Side-chain requirements of a minibinder against a fungal peptidyl-prolyl cis-trans isomerase

A site that mixes hydrophobic side chains with polar groups and exposed loop backbone poses a problem of balance: a binder must cover the nonpolar surface, fit its shape and compensate the polar atoms it strips of water. The target here, a fungal peptidyl-prolyl cis-trans isomerase, presents such a site to a 70-residue minibinder. All structures, and the direction of every change in binding, are computational predictions that no measurement has confirmed.

Target sequence: MPPKKTGKAKPQKQNEDSGDVAVKGGKLKAANSIKVRHILCEKHSKIMEALELLKSGQRFDKVAEQYSEDKAKAGGSLGWMTRGSMVGVFQDAAFLLVPSTPDKPIYTNPPVKSNFGYHIIMVEDRK

Starting binder sequence: QYFEDQLSEEQMEKLKAVFRRYGYGAVFIFIWYARKNNLQQEESFNKAMAEYLKYLKAREKKEKKKAKNQ

Predicted complex (target, then binder):
């Protein structure tokens, strides 16, 4: 069953006119953990360069290797992370993502700001 | 709201130090542990952070040994 839309908080929100990667065609099942990758940059200009490469079709893991200031050698991989274990703004954004693969990633746009910098986030799996 | 929003500037700087040396995943693990155990107060937070840093330092040494033993 596809999601009717974005529940309340997010449906028509800001995302549709920004070119953001939206939840695609699926209903997210309840999950307690997500397998997550991110690209983290302190500077906004640097994360925006990474975003442009993702929009151009480059693999998420390769862009992370080149741009991420965290886990670059692992293609941004943080592995499995349980709800409650992540910085809140990161967590809330990440749990909304439909699972995808590094070669066809579904990711946050615009980047998510935390106390640690700017994040582009994708989820590989949920459980 | 968020556990990390309840932290003082000093506590947040300790988390940022963990991030700078050990990465964002290490920050996440500490936040999970601290939230689960209600460690917002300075004394309990600092004690947990000190123990966590000992753990991270030990892991770092093991990883460096593995990298040199090719």

In the starting model, the binder's N-terminal loop lies against target residues V87, G88, V89 and D92, and its first helix gathers around the target's N115 and F116. Its second helix faces a pocket lined by target residues H38, V87, F90, F116 and H119, then runs past the target's M81 and G84 to M86. Each variant is compared with the working design, the best up to that point. Mutated positions always belong to the binder, and their contact partners to the target.

1. Y2→E replaces a tyrosine in the binder's N-terminal loop that rests on G88, V89 and D92 and hydrogen bonds to D92. The variant ranks worse than the starting design. It cannot be placed reliably on the target, so its contacts are unknown, but exchanging a ring for a carboxylate beside the acidic D92 plausibly costs packing and adds repulsion.

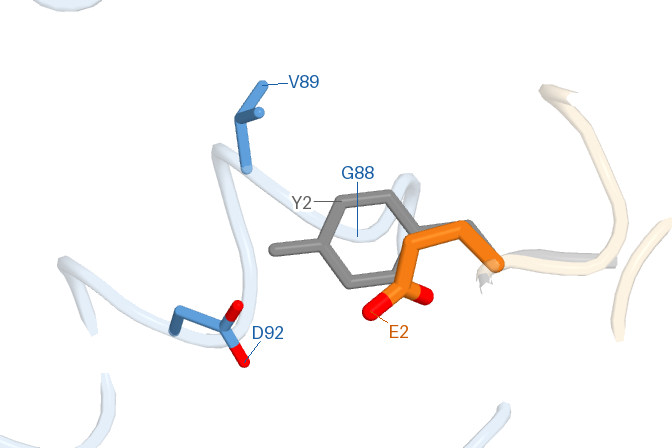
Y2→E beside G88, V89 and D92, with the old side chain in gray, the new one in orange and target residues in blue. These views use one predicted model apiece and draw its polar contacts as dashes; a bond that most other predictions lack is treated as absent in the text.

2. E4→Y alters the same loop, where glutamate touches V87 and hydrogen bonds to the backbone of G88. The mutation is predicted to impair binding. Again the model settles on no trustworthy arrangement; one possibility is that tyrosine cannot stand in for the carboxylate as an acceptor for the backbone amide.

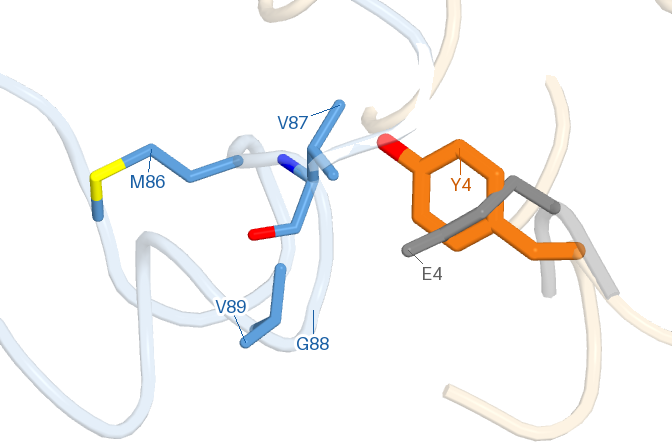
E4→Y, laid onto the earlier design's pose, with target residues M86 to V89.

3. Y24→F removes the hydroxyl from a second-helix residue that sits among H38, V87, F90, F116 and H119 and hydrogen bonds to H119. This variant comes out ahead in the prediction and becomes the working design. Phenylalanine keeps those neighbors and the hydrogen bond from its own backbone to D70, losing only the bond to H119. That bond probably does not repay the cost of burying a hydroxyl.

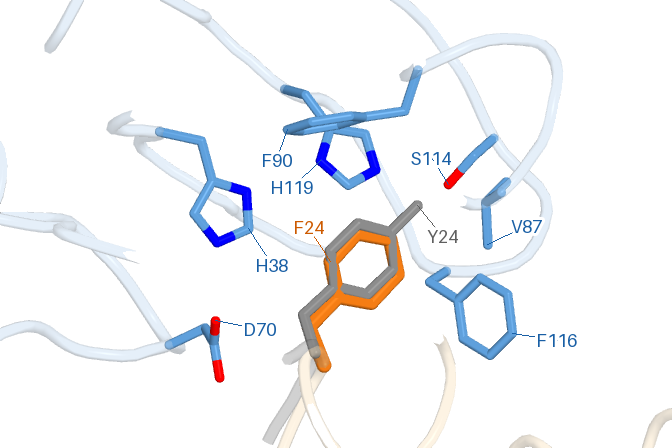
Y24→F among target residues H38, D70, V87, F90, F116 and H119.

4. W32→Q puts a smaller, polar side chain farther along the second helix, where tryptophan leans on S85. The ranking is essentially unchanged, and the working design keeps tryptophan. Glutamine also reaches S85, which suggests that the large indole contributes little here.

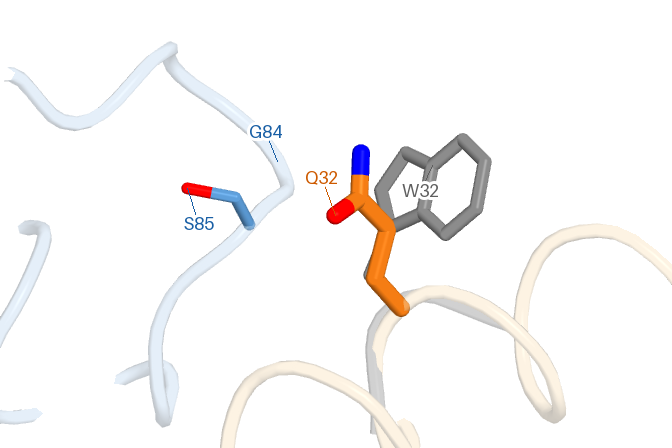
W32→Q next to target residues G84 and S85.

5. F28→M exchanges a second-helix ring that contacts M81, S85, M86, V87 and F90 for a flexible thioether. The variant ranks far better and is carried forward. Methionine touches only M81 and M86, while the binder's F24 now also reaches the target's L40. A slimmer side chain may relieve crowding and let the neighboring ring settle into its pocket, which would explain a gain despite narrower contact at position 28.

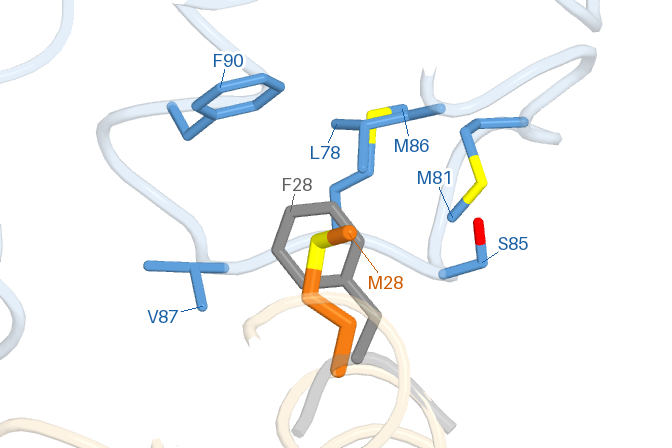
F28→M with target residues L78, M81, S85, M86, V87 and F90.

6. F24→R introduces a charge where phenylalanine is surrounded by H38, L40, V87, F90, F116 and H119. The result is far inferior by the score. No dependable complex emerges, and the likely cause is the expense of desolvating a guanidinium group in a largely nonpolar pocket.

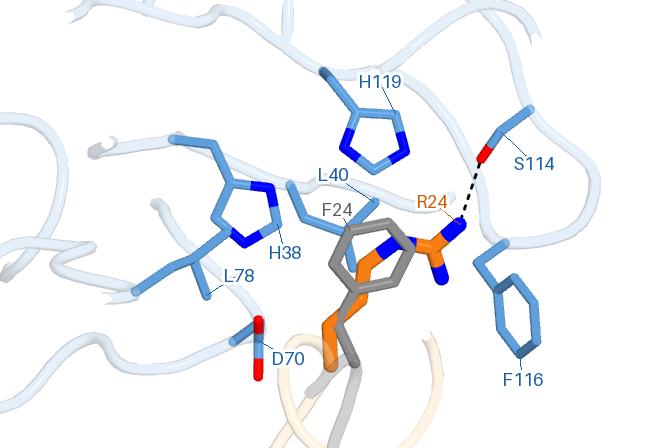
F24→R with target residues H38, L40, D70, L78, F116 and H119.

7. E4→Y is now made in the design carrying F24 and M28, where glutamate still meets V87 and the G88 backbone. It comes out far behind in the prediction. Tyrosine retains the V87 contact but not the hydrogen bond, and the binder's Y2 loses its packing against G88, V89 and D92. Although the binder's M28 gains contact with F90, the pattern suggests that glutamate is needed to hold the N-terminal loop in place.

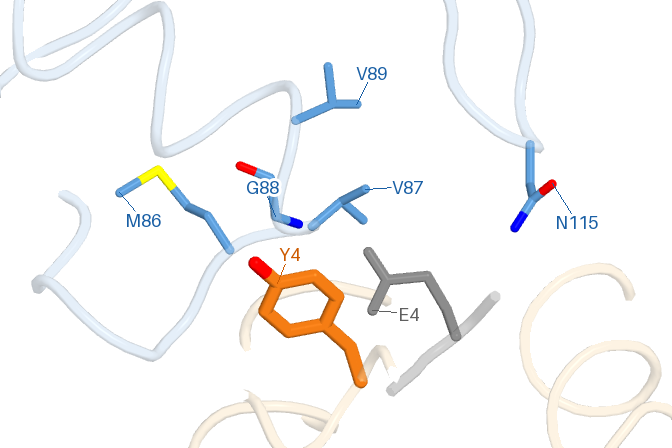
E4→Y near target residues M86 to V89 and N115.

8. F24→L substitutes an aliphatic side chain for the ring that spans the pocket from H38 and L40 to V87 and F90. The variant ranks worse. Leucine keeps H38, F116 and the backbone bond to D70, but no longer reaches L40, V87, F90 or H119. The binder's M28 picks up V87 and F90, apparently without making up for an underfilled pocket.

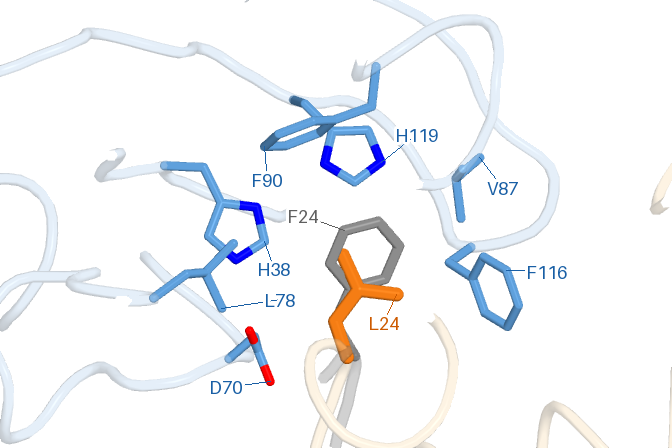
F24→L among target residues H38, D70, V87, F90, F116 and H119.

9. F24→V places a short, β-branched residue in the same pocket, replacing the ring that touches H38, L40, V87, F90, F116 and H119. This is predicted to impair binding severely. Valine preserves the backbone bond and lies against D70, L78 and F116, while the binder's M28 gains F90. Most of the pocket wall goes untouched by valine, and its low helix propensity may add to the penalty.

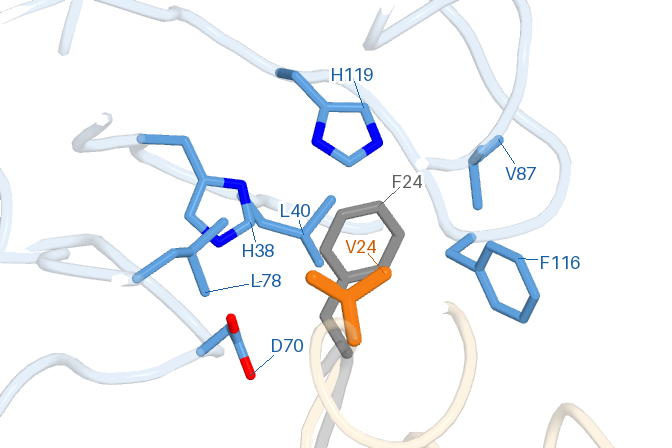
F24→V with target residues H38, L40, D70, L78, V87, F116 and H119.

10. E4→V sets a small hydrophobic residue in place of the glutamate that engages V87 and the G88 backbone. The variant ranks far worse. Valine merely grazes N115, and packing is lost between the binder's Y2 and D92 and between its F24 and L40. New contacts from the binder's F19 to D70 and its W32 to G84 hint at a shifted pose. As with tyrosine, the missing backbone hydrogen bond is the likely cause.

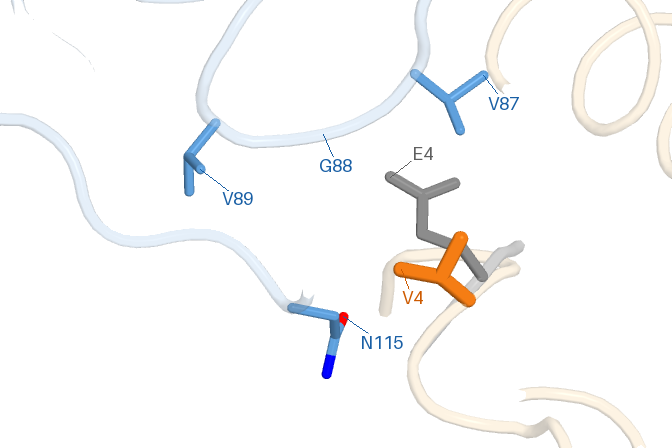
E4→V near target residues V87, G88, V89 and N115.

11. R35→V shortens a second-helix arginine that touches G84 and hydrogen bonds to its backbone. The variant is inferior by the score. Valine makes no persistent contact with the target, presumably because it has neither the reach nor the donor groups to engage that carbonyl.

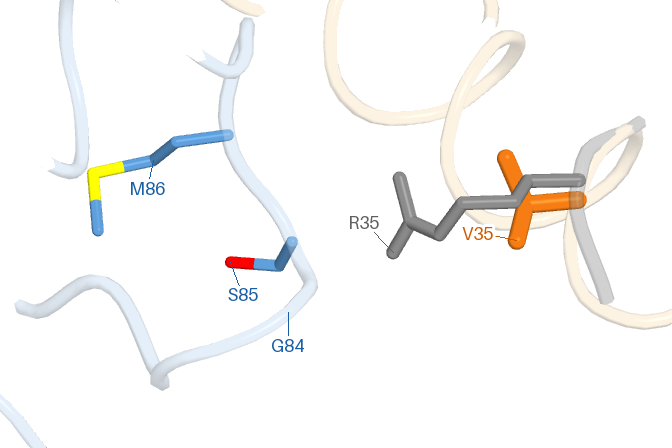
R35→V opposite target residues G84, S85 and M86.

12. W32→H replaces the indole resting on S85 with an imidazole. The mutation is predicted to improve binding and joins the working design. Histidine keeps the S85 contact and adds a hydrogen bond to the backbone of G84. A compact polar side chain may suit this stretch of loop, though the share owed to the bond itself is uncertain.

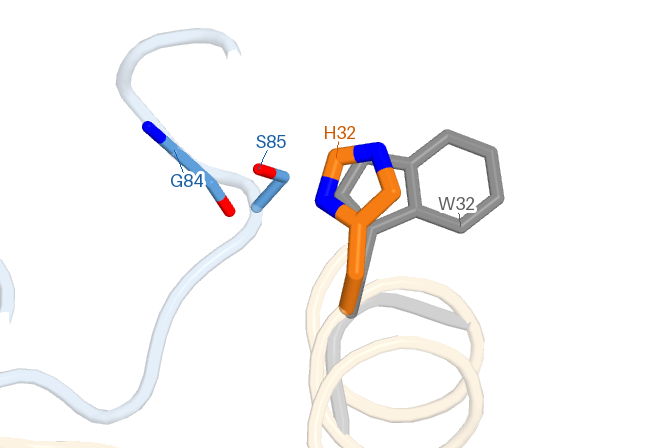
W32→H next to target residues G84 and S85.

13. M28→R puts a long, charged side chain where methionine lies against M81 and M86. It comes out behind in the prediction. Arginine keeps both partners, adds S85 and hydrogen bonds to the S85 backbone. The contacts alone do not explain the loss; the cost of holding a charge against two methionines may outweigh the new bond.

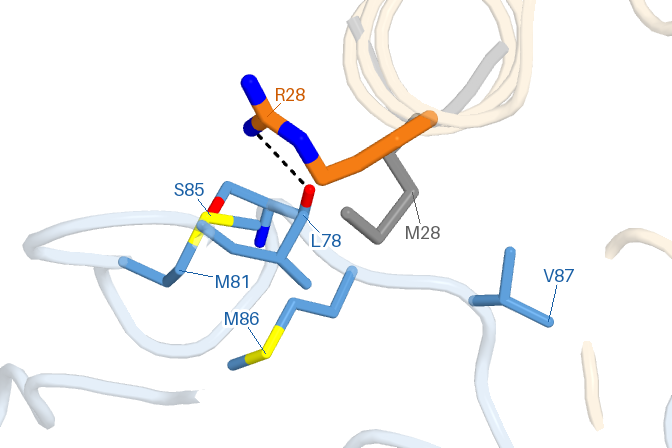
M28→R with target residues L78, M81, S85, M86 and V87.

14. F24→Y restores the starting residue, now alongside M28 and H32, where phenylalanine contacts H38, L40, V87, F90, F116 and H119. The variant ranks far worse. Tyrosine keeps the backbone bond to D70 and most of the pocket, but misses L40 and this time forms no hydrogen bond to H119. Elsewhere, the binder's M12 leaves F116 and its F19 meets D70. The hydroxyl seems to be buried without compensation and may displace the ring.

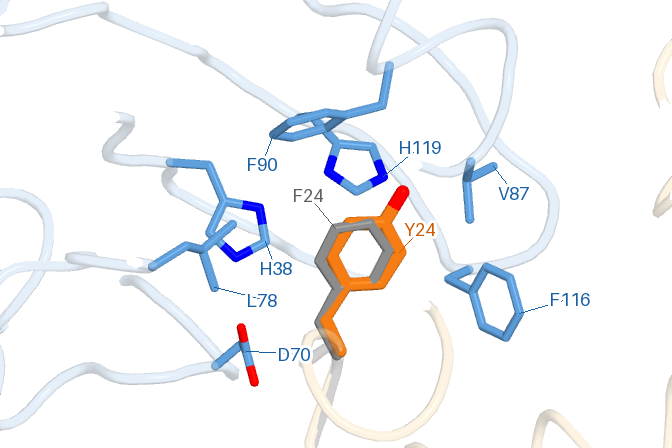
F24→Y, with the old binder laid onto the new pose, among target residues H38, D70, V87, F90, F116 and H119.

15. H32→D brings a carboxylate to the position where histidine touches S85 and bonds to the G84 backbone. The two designs are about level by the score, so histidine stays. Aspartate holds the S85 contact without the hydrogen bond, which argues that this bond is not essential and does not fully explain the advantage of histidine over tryptophan.

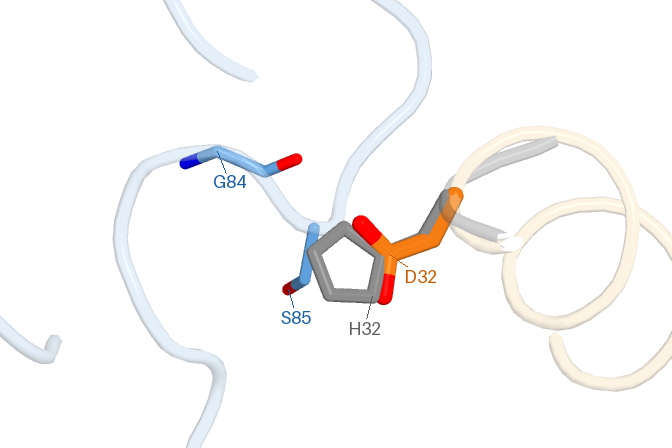
H32→D next to target residues G84 and S85.

16. F19→L changes a first-helix ring that lies against L40 and F116. Predicted binding is about the same, and phenylalanine is retained. Leucine covers both partners, so an aliphatic residue appears sufficient. Binder residues Y2, K16 and F24 lose packing with D92, F116 and L40 respectively, while its M28 gains V87, a reminder that individual contacts can come and go without moving the ranking.

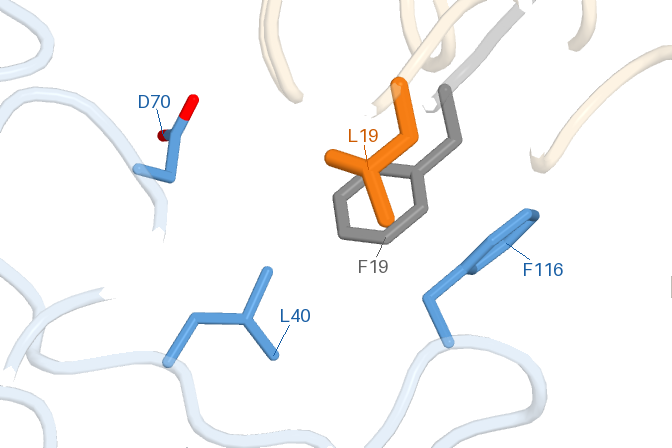
F19→L with target residues L40, D70 and F116.

17. Y2→E is repeated in the current working design, where tyrosine still covers G88, V89 and D92 and hydrogen bonds to D92. The variant is far inferior by the score. Glutamate packs only against G88, with its charge close to that of D92, and the binder's F24 loses L40. This geometry supports the inference that lost packing and electrostatic repulsion act together.

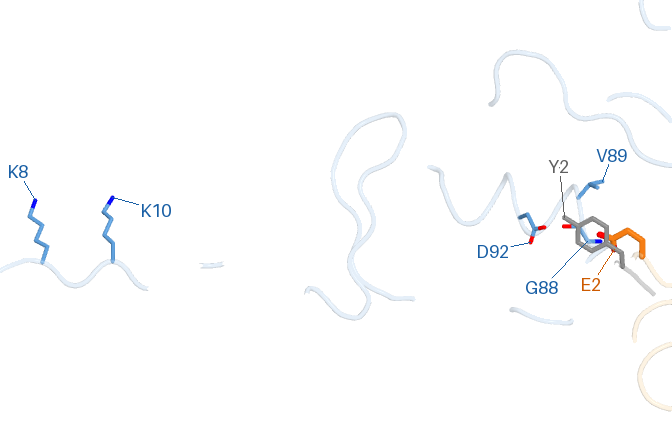
Y2→E with target residues K8, K10, G88, V89 and D92.

18. M28→Y installs a phenol ring in place of the methionine that contacts M81 and M86. The variant comes out far behind in the prediction. Tyrosine touches both of these and S85, while the binder's M12 loses F116. Taken with the result for phenylalanine, this suggests that a rigid ring at position 28 interferes with the seating of the rest of the binder.

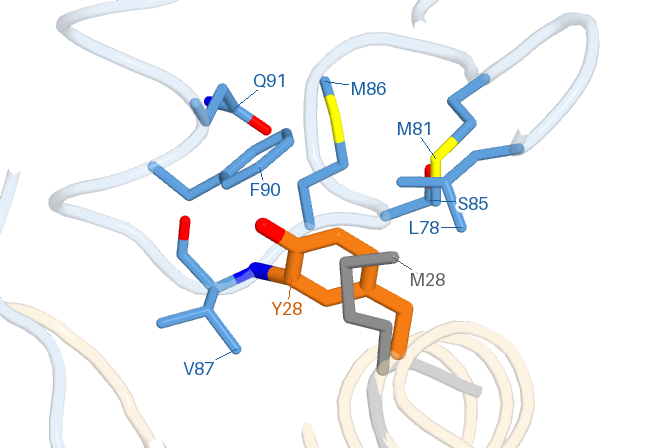
M28→Y with target residues L78, M81, S85, M86, V87 and F90.

The best design overall carries Y24→F/F28→M/W32→H. It ranks far better than the starting design, and its interface is predicted with confidence.

Final binder sequence: QYFEDQLSEEQMEKLKAVFRRYGFGAVMIFIHYARKNNLQQEESFNKAMAEYLKYLKAREKKEKKKAKNQ

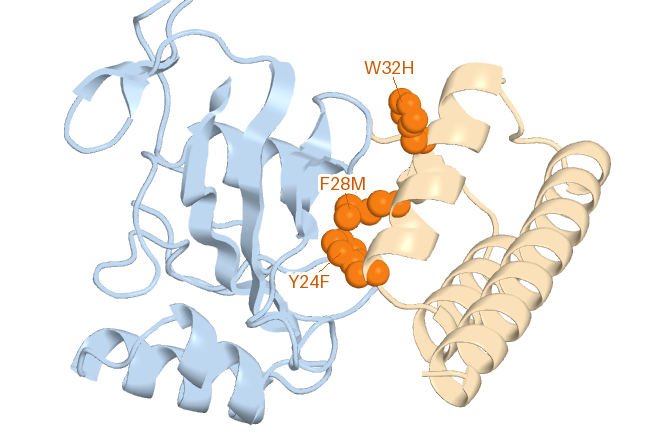
The whole final complex, with the target in pale blue, the binder in pale orange and the side chains that differ from the start as orange spheres.

The predictions favor a binder centered on phenylalanine at position 24, filling the pocket formed by the target's H38, L40, V87, F90, F116 and H119 while its backbone bonds to D70. One helical turn away, they favor flexible, uncharged methionine at position 28 against the target's M81 and M86. Binder residues M12, L15, K16, F19, V27 and I31 surround the target's F116; of these only position 19 is varied, and leucine serves there about as well as phenylalanine.

Around this core, the predictions favor specific polar partners: binder Y2 for the target's D92, binder E4 for the G88 backbone and binder R35 for the G84 backbone. Position 32 is more permissive, with histidine ahead of tryptophan and aspartate about equal to histidine. The choices to avoid are a hydroxyl, a positive charge or a smaller aliphatic residue at position 24, an aromatic ring or arginine at 28, an acid at 2, and residues at 4 or 35 that give up the hydrogen bonds to the target's backbone. In the core, shape and nonpolar character appear to matter more to predicted binding than an extra contact or hydrogen bond.